Target: pyridoxamine 5'-phosphate oxidase, sequence shown (possibly one domain): MMRDAEKTIGNLIDKQGVSYIASISEDGFPNIKAMLPPRKRIGIKEFYFTTNTSSMRAAQYRKNPNASIYFCDKRFFRGVMLVGSMEVLEDSENKEMIWREGDTMYYPLGVTDPDYCVLKFVATSGRYYSNFKSETFEIN
Starting nanobody, residues numbered sequentially along the chain: DVQLQASGGGSVQAGGSLRLSCVASQNISRFPVLGWYRQVPGSQRERVALIIKIITDYAGSVEGRFTISRDNAKNSIYLQMNNLKPEDSAVYYCRAASYSTYWGQGTQVTVSS

This is the structural model for those sequences.
């Protein structure tokens, strides 16, 4: 993947106030949920989200890690879907890594709140939408 | 400070519905997080539903059955509870959070089989 395209997609992602994530339900149907933006990303390869351990999405990803994430820039009529896998992480190292001051508004018991966990998304491919056109790409 | 007054609890048979209300003494639009939690004796208070700006989020055990909503004009937060089960029996607390957290006094929900 060319660095200029990765930078363009990364910049699009960084400007969105909402992320959309997709998981597979037990009966095989895709479920889509709006989420807070990623707390951390490494290029467009790895993305880290906060979520609740007791959520339906956490349970679904534990059974089937197949996932996609989507970011929409309505201002310029652009979007990007990334396809890959989602891992639910409950260890203190990952929870501390992305914890921010003030997160007790979301997780009242703090960084060790048992209902706080980390979703790690690892992308393998994606599709970029712009100007009523789209382009598929691989991420390695 | 903000004061939260929860109401709407009661007794209902399994499969029934209840609507909880929480009235705030101040404008609820100033709080990034609004929500409902519940607690049974001897357990920690657990999340039921949150509103974080335009995002709603539910505990898996209630998703599809409960709906959180807000009415800024009435400074109110609601929880519509459908298809209630005995395991939903608890004291329900509303919450408003920013730098500080404010809790309602709780309203009892009892679901009989």

Every structure and binding outcome described here is a prediction computed from models of the nanobody and target together, not a laboratory measurement.

Would you expect Pro32 to Gly, made together with Asp57 to Ile, to destabilise the binder–target complex? In the starting design, the first current lead, the binder's Pro32 lies in CDR1 against the target's Met105. Its Asp57, in CDR2, only grazes the target's Lys33 and Asn52.

Prediction: Yes, the complex is likely much destabilised, and the current lead stays. The model settles on no reliable placement, so no new contacts can be read. Glycine has no side chain to cover Met105, and isoleucine removes a negative charge near Lys33; either loss may contribute.

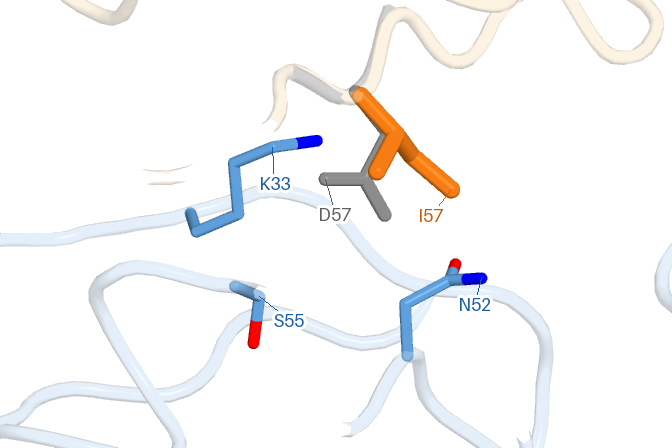
Asp57 to Ile, laid onto the earlier design's pose, with the old side chain gray, the new one orange and the target's Lys33, Asn52 and Ser55 blue. Each close-up shows one of several predicted models, with close polar atoms joined by dashes; the text follows the consensus of the predictions, so the two can differ.

How would Ile52 to Val, combined with Asp57 to Trp, change the binder's engagement with the target? Both positions are in CDR2. Ile52 rests on the target's Tyr106, while Asp57 makes only slight contact with Lys33 and Asn52.

Prediction: It weakens engagement severely, so the current lead is kept. The modelled binding position is not dependable, leaving the new contacts unknown. Valine offers less surface to Tyr106, and tryptophan swaps a small charged group for a large ring; the pair cannot be separated.

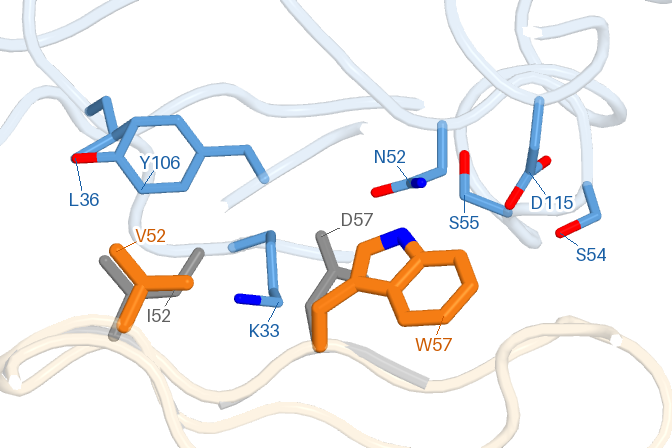
Ile52 to Val and Asp57 to Trp, laid onto the earlier design's pose, near the target's Lys33, Asn52 and Tyr106.

Would you expect Pro32 to Phe, paired with Asp57 to Gly, to loosen this binder's hold on the target? Pro32 still covers the target's Met105 in the current lead, and Asp57 still lightly touches Lys33 and Asn52.

Prediction: Yes, it loosens greatly, and neither change is carried forward. The variant has no trustworthy pose from which to read contacts. Phenylalanine is oily enough for Met105, but its bulky ring may not fit; losing Asp57's charge is an equally open explanation.

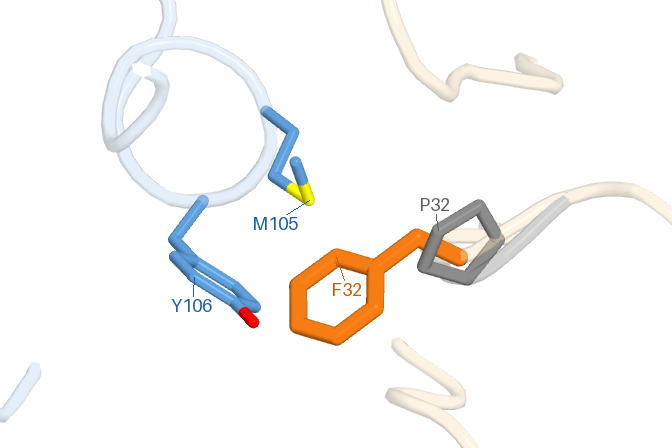
Pro32 to Phe, laid onto the earlier design's pose, beside the target's Met105 and Tyr106.

Would you expect Ala59 to Asn, together with Ala97 to Leu, to destabilise the binder–target complex? Ala59, in CDR2, has minimal contact with the target's Ser54. Ala97, in CDR3, sits snugly against Met105.

Prediction: Yes, the complex is likely far less stable, and the current lead remains. The model cannot place this variant with confidence. Leucine is much larger than alanine and may crowd the surface around Met105, although the asparagine could also be responsible.

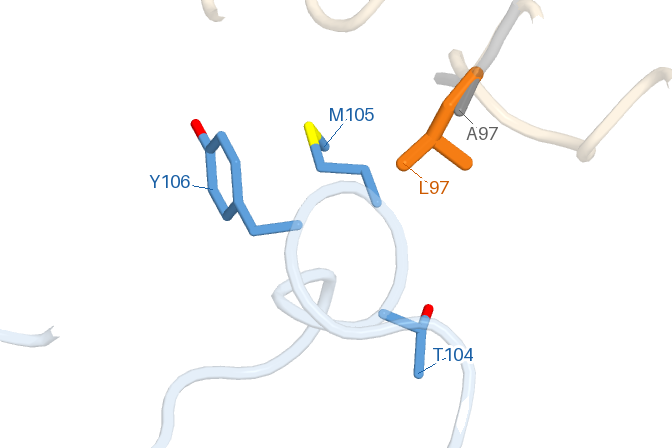
Ala97 to Leu, laid onto the earlier design's pose, beside the target's Thr104, Met105 and Tyr106.

How would Ala59 to Tyr, as the only change, alter the binder's engagement with the target? In the current lead, this small CDR2 residue just reaches the target's Ser54.

Prediction: It weakens engagement severely, and Ala59 stays. No firm set of contacts emerges from the model. Because nothing else differs, the predicted loss belongs to this change: a large aromatic ring may be a poor neighbour for small, polar Ser54.

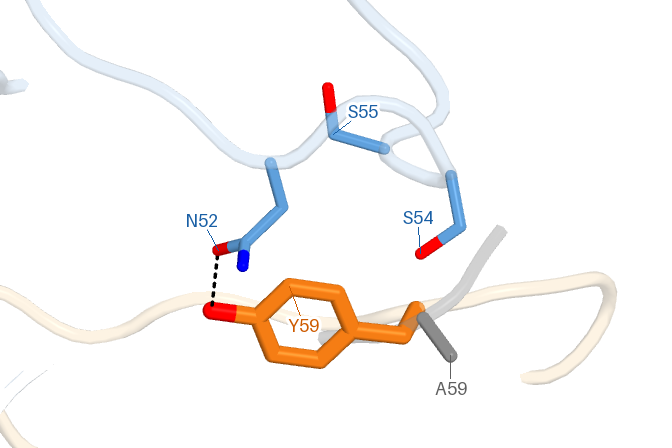
Ala59 to Tyr, near the target's Asn52, Ser54 and Ser55.

Would you expect Ile55 to Pro, along with Asp57 to Glu, to loosen this binder's hold on the target? In CDR2, Ile55 fits against the target's Ala34, Met35 and Leu36, while Asp57 has only a passing touch with Lys33 and Asn52.

Prediction: Yes, it loosens greatly, and the current lead is unchanged. The predicted pose is too uncertain to reveal replacement contacts. Glutamate preserves the negative charge, so the smaller, stiffer proline is the likelier suspect, but the pair does not prove it.

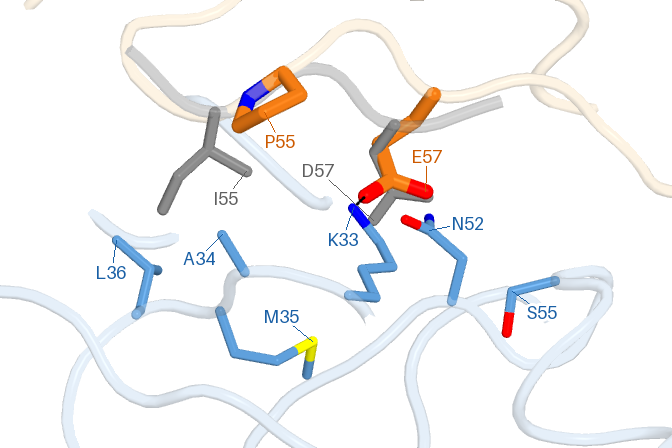
Ile55 to Pro and Asp57 to Glu, near the target's Lys33, Ala34, Met35 and Leu36.

Would you expect Pro32 to Ala, with Asp57 to Glu, to destabilise the binder–target complex? Pro32 covers the target's Met105, and Asp57 is close to Lys33 and Asn52 without gripping either.

Prediction: Yes, the complex is likely destabilised, plainly though not drastically, and the current lead stays. Glu57 forms a salt bridge with the target's Lys33, and the binder's Arg47 gains a hydrogen bond to Asn52. Ala32, however, now has only marginal contact with Met105. That lost cover may outweigh the polar gains.

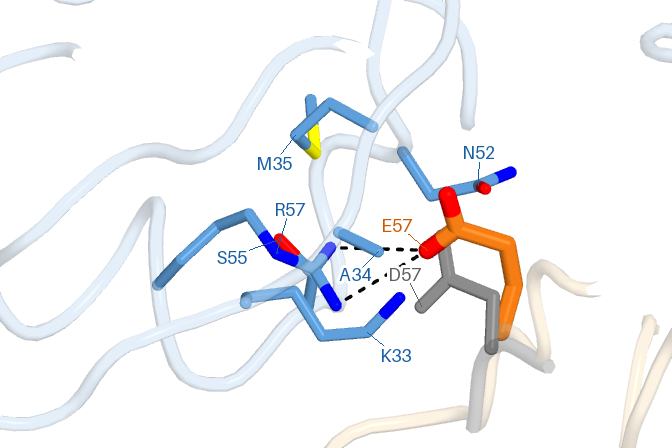
Asp57 to Glu, near the target's Lys33, Asn52 and Arg57.

How would Ile52 to Tyr, alongside Lys53 to Tyr, change the binder's engagement with the target? In CDR2, Ile52 leans on the target's Tyr106, while neighbouring Lys53 has no lasting target contact.

Prediction: It strengthens engagement, plainly, and both changes enter the current lead. Tyr52 reaches Leu36 as well as Tyr106, Tyr53 covers Val18, and the unchanged Asp57 forms a salt bridge with Lys33. Two aromatic side chains probably bury more oily target surface, though their separate shares are unknown.

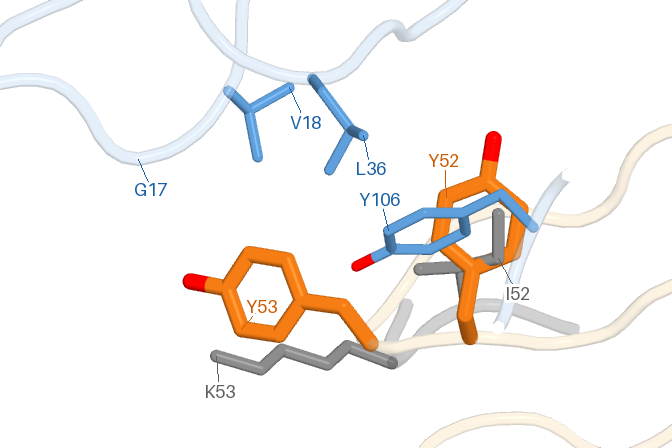
Ile52 to Tyr and Lys53 to Tyr, near the target's Gly17, Val18, Leu36 and Tyr106.

Would you expect Ile55 to Leu, made alone, to loosen this binder's hold on the target? In the current lead, Ile55 fills a patch formed by the target's Ala34, Met35 and Leu36.

Prediction: No, the hold is essentially unchanged, and the current lead keeps Ile55. Leu55 meets the same three residues. The likely reason is simple: the two side chains are equally oily and nearly the same size.

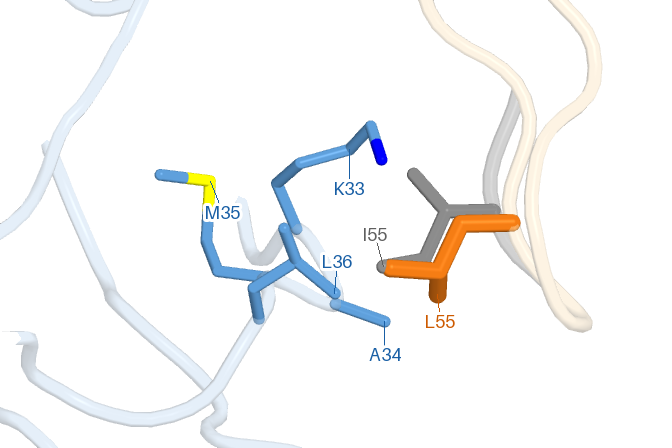
Ile55 to Leu, near the target's Lys33, Ala34, Met35 and Leu36.

Would you expect Tyr52 to Arg, coupled with Arg95 to Asn, to destabilise the binder–target complex? Tyr52 covers the target's Leu36 and Tyr106. Arg95, in CDR3, hydrogen-bonds to the backbone of Thr104 and Met105 and lies against Pro108.

Prediction: Yes, the complex is likely much destabilised, and both original residues stay. With no reliable pose, the new contacts are unknown. Arg52 lacks tyrosine's aromatic ring, and Asn95 is shorter than arginine; either could cost important contacts.

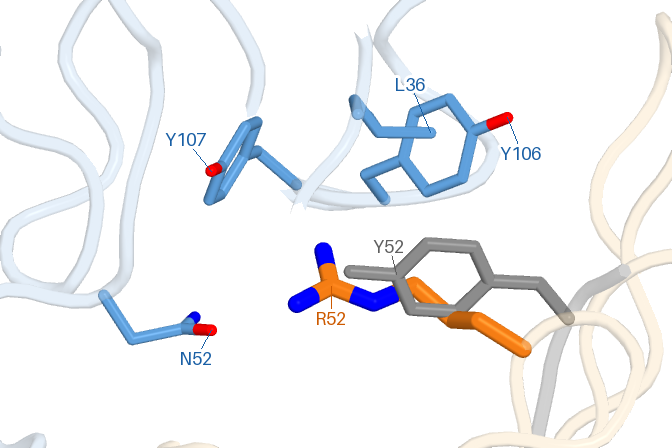
Tyr52 to Arg, near the target's Leu36, Asn52, Tyr106 and Tyr107.

How would Pro32 to Lys, together with Thr101 to Ala, change the binder's engagement with the target? Pro32 in CDR1 lies on the target's Met105; Thr101 in CDR3 has no steady target contact.

Prediction: It strengthens engagement, plainly, and both changes join the current lead. Lys32 still covers Met105, and Ala101 still has no steady contact. The contact list therefore does not explain the gain. Lysine's long chain can perhaps cover Met105 while its charge stays in water, but Ala101's share is unresolved.

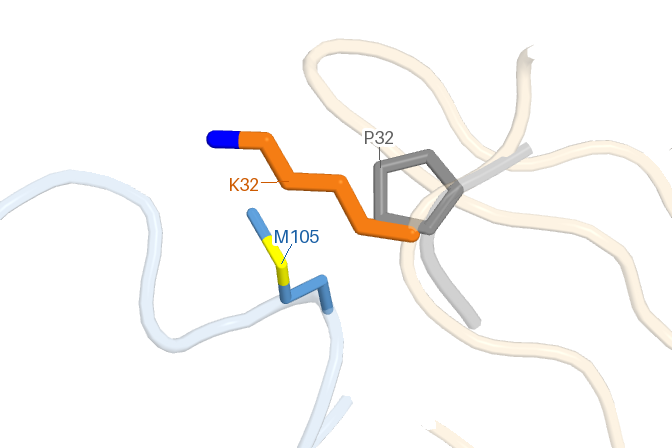
Pro32 to Lys, beside the target's Met105.

Would you expect Lys32 to Asp, with Val33 to Ile, to loosen this binder's hold on the target? Both residues are in CDR1. Lys32 covers the target's Met105, and Val33 touches both Met105 and Tyr106.

Prediction: Yes, it loosens greatly, and the current lead is retained. Yet Asp32 still meets Met105, and Ile33 still meets Met105 and Tyr106, so the contacts do not account for the drop. Reversing the charge at position 32 is one possible cause; the added bulk at 33 is another.

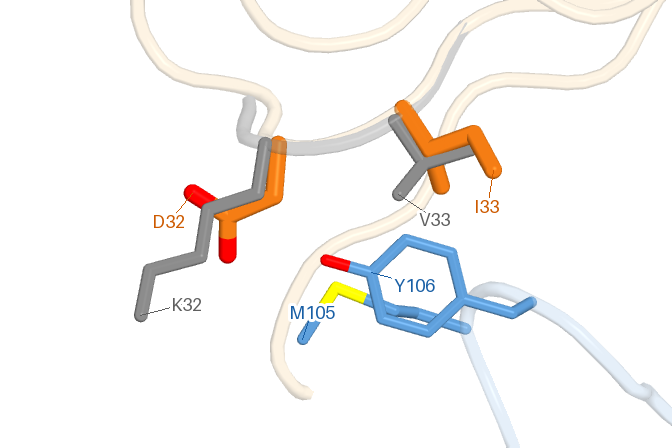
Lys32 to Asp and Val33 to Ile, near the target's Met105 and Tyr106.

Would you expect Ile55 to Pro, now joined by Arg95 to Lys, to destabilise the binder–target complex? Ile55 covers the target's Ala34, Met35 and Leu36. Arg95 hydrogen-bonds to the backbone of Thr104 and Met105 and rests on Pro108.

Prediction: Yes, the complex is likely much destabilised, and neither change is kept. The model gives no dependable view of the new contacts. Proline offers less oily surface than isoleucine, while lysine keeps the positive charge but has fewer hydrogen-bonding groups than arginine. The blame cannot be divided.

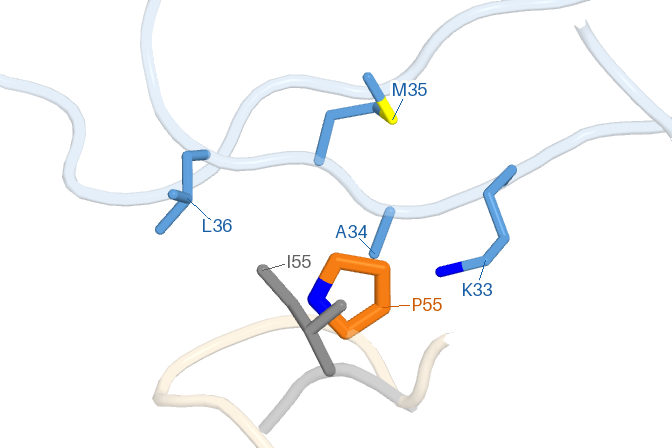
Ile55 to Pro, laid onto the earlier design's pose, near the target's Lys33, Ala34, Met35 and Leu36.

How would Ala59 to Arg, with nothing else altered, change the binder's engagement with the target? In the current lead, Ala59 scarcely meets the target's Ser54.

Prediction: It strengthens engagement, plainly, and Arg59 enters the current lead. Arg59 now lies firmly against Ser54. Nearby, the binder's Leu50 meets Tyr106, the backbone of Tyr58 hydrogen-bonds to Asn52, and Arg47 exchanges its hydrogen bond to Ser54 for one to the backbone of Tyr106. A long, polar side chain probably suits this polar edge.

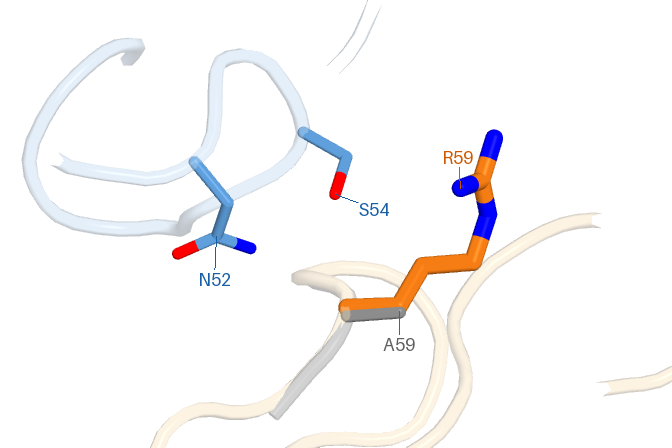
Ala59 to Arg, near the target's Asn52 and Ser54.

Would you expect Tyr58 to Leu, along with Arg59 to Phe, to loosen this binder's hold on the target? Tyr58 makes a backbone hydrogen bond to the target's Asn52, and Arg59 lies against Ser54.

Prediction: Yes, it loosens greatly, and the current lead stands. Leu58 has no steady target contact, and Phe59 shifts to Asn52. The binder's Arg47 gains a salt bridge with Asp113 but no longer lies on Asn52, and Leu50 leaves Tyr106. Replacing polar arginine with an oily ring probably disturbs this edge, though Leu58 may contribute.

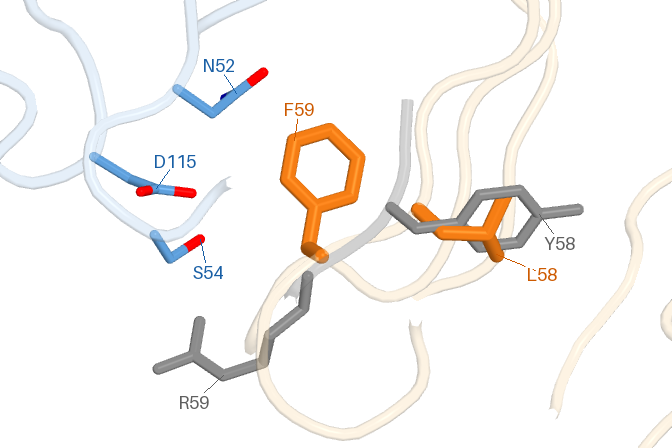
Tyr58 to Leu and Arg59 to Phe, near the target's Asn52, Ser54 and Asp115.

Would you expect Arg95 to Met, paired with Ala97 to Met, to destabilise the binder–target complex? In CDR3, Arg95 hydrogen-bonds to the backbone of the target's Thr104 and Met105 and covers Pro108, while Ala97 sits against Met105.

Prediction: Yes, the complex is likely much destabilised, and the current lead is unchanged. Met95 has no steady contact, though Met97 still meets Met105. Lys32 leaves Met105, Val33 leaves Tyr106, and Tyr58 loses its bond to Asn52. New hydrogen bonds from Tyr37 to the backbone of Met105, Arg47 to Asn52, and the backbone of Gly60 to Ser54 do not compensate. Methionine cannot replace arginine's charge or hydrogen bonds, a likely part of the loss.

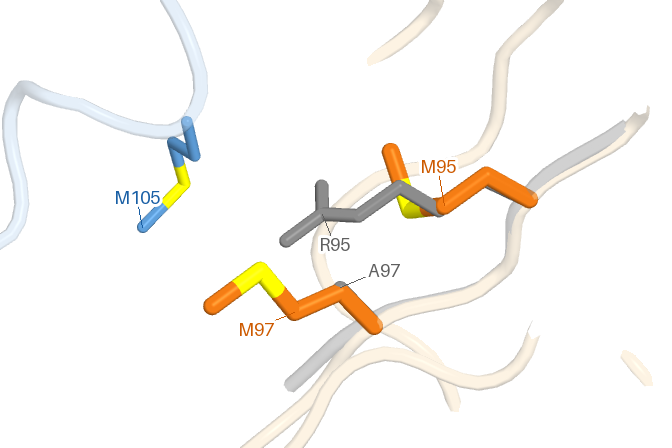
Arg95 to Met and Ala97 to Met, with the old binder laid onto the new pose, beside the target's Met105.

How would Ile55 to Asn, combined with Arg59 to Asp, change the binder's engagement with the target? Ile55 covers the target's Ala34, Met35 and Leu36, and Arg59 rests on Ser54.

Prediction: It weakens engagement severely, and both changes are dropped. The variant's placement is too doubtful to show what replaces the old contacts. Polar asparagine is a poor match for an oily patch, and aspartate reverses arginine's charge; either may matter.

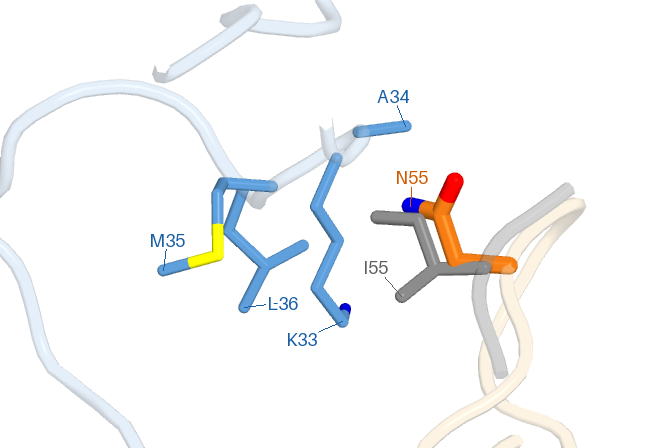
Ile55 to Asn, laid onto the earlier design's pose, near the target's Lys33, Ala34, Met35 and Leu36.

The best design overall is the lead carrying Pro32 to Lys, Ile52 to Tyr, Lys53 to Tyr, Ala59 to Arg and Thr101 to Ala. It is predicted to bind far better than the starting nanobody.

Final nanobody: DVQLQASGGGSVQAGGSLRLSCVASQNISRFKVLGWYRQVPGSQRERVALIYYIITDYRGSVEGRFTISRDNAKNSIYLQMNNLKPEDSAVYYCRAASYSAYWGQGTQVTVSS

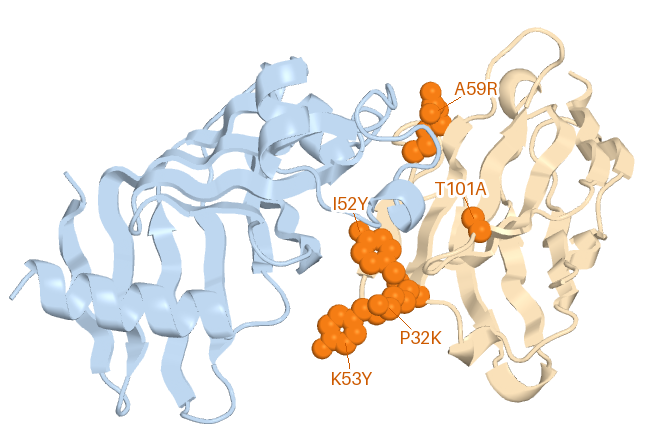
The whole final complex, with the target pale blue, the binder pale orange and the side chains that differ from the start shown as orange spheres.

What does this target want from a binder? The predictions favor a CDR2 that is oily in its middle and polar toward its end. Position 55 needs a medium-sized oily side chain against the target's Ala34, Met35 and Leu36: isoleucine and leucine rank about equally, while every variant with proline or asparagine there falls far behind. Tyrosines at 52 and 53 are favored as a pair, covering Leu36, Tyr106 and Val18.

At position 59, the single changes give the clearest lesson: arginine helps beside Ser54, while tyrosine hurts badly. Asparagine, phenylalanine and aspartate also appear only in poor variants, each with a companion change. Aspartate at 57 is worth keeping for its salt bridge with Lys33. Its replacements all accompany losses, but never alone.

In CDR1, lysine at 32 is favored over Met105, with the caution that it arrived with Ala101. Glycine, phenylalanine, alanine and aspartate at 32 all occur in weaker variants. Valine at 33 touches Met105 and Tyr106; whether isoleucine would serve there remains unsettled.

In CDR3, the predictions favor keeping Arg95, which bonds to the backbone of Thr104 and Met105 and covers Pro108. Asparagine, lysine and methionine there all coincide with large losses, so positive charge alone may not suffice. Small alanine at 97 also looks prudent, since leucine and methionine appear only in losing pairs.

In the framework, Arg47 forms a salt bridge with Asp115, and Glu63 forms one with Arg57. Neither was varied, so keeping them is a sensible inference from their contacts, not a tested result.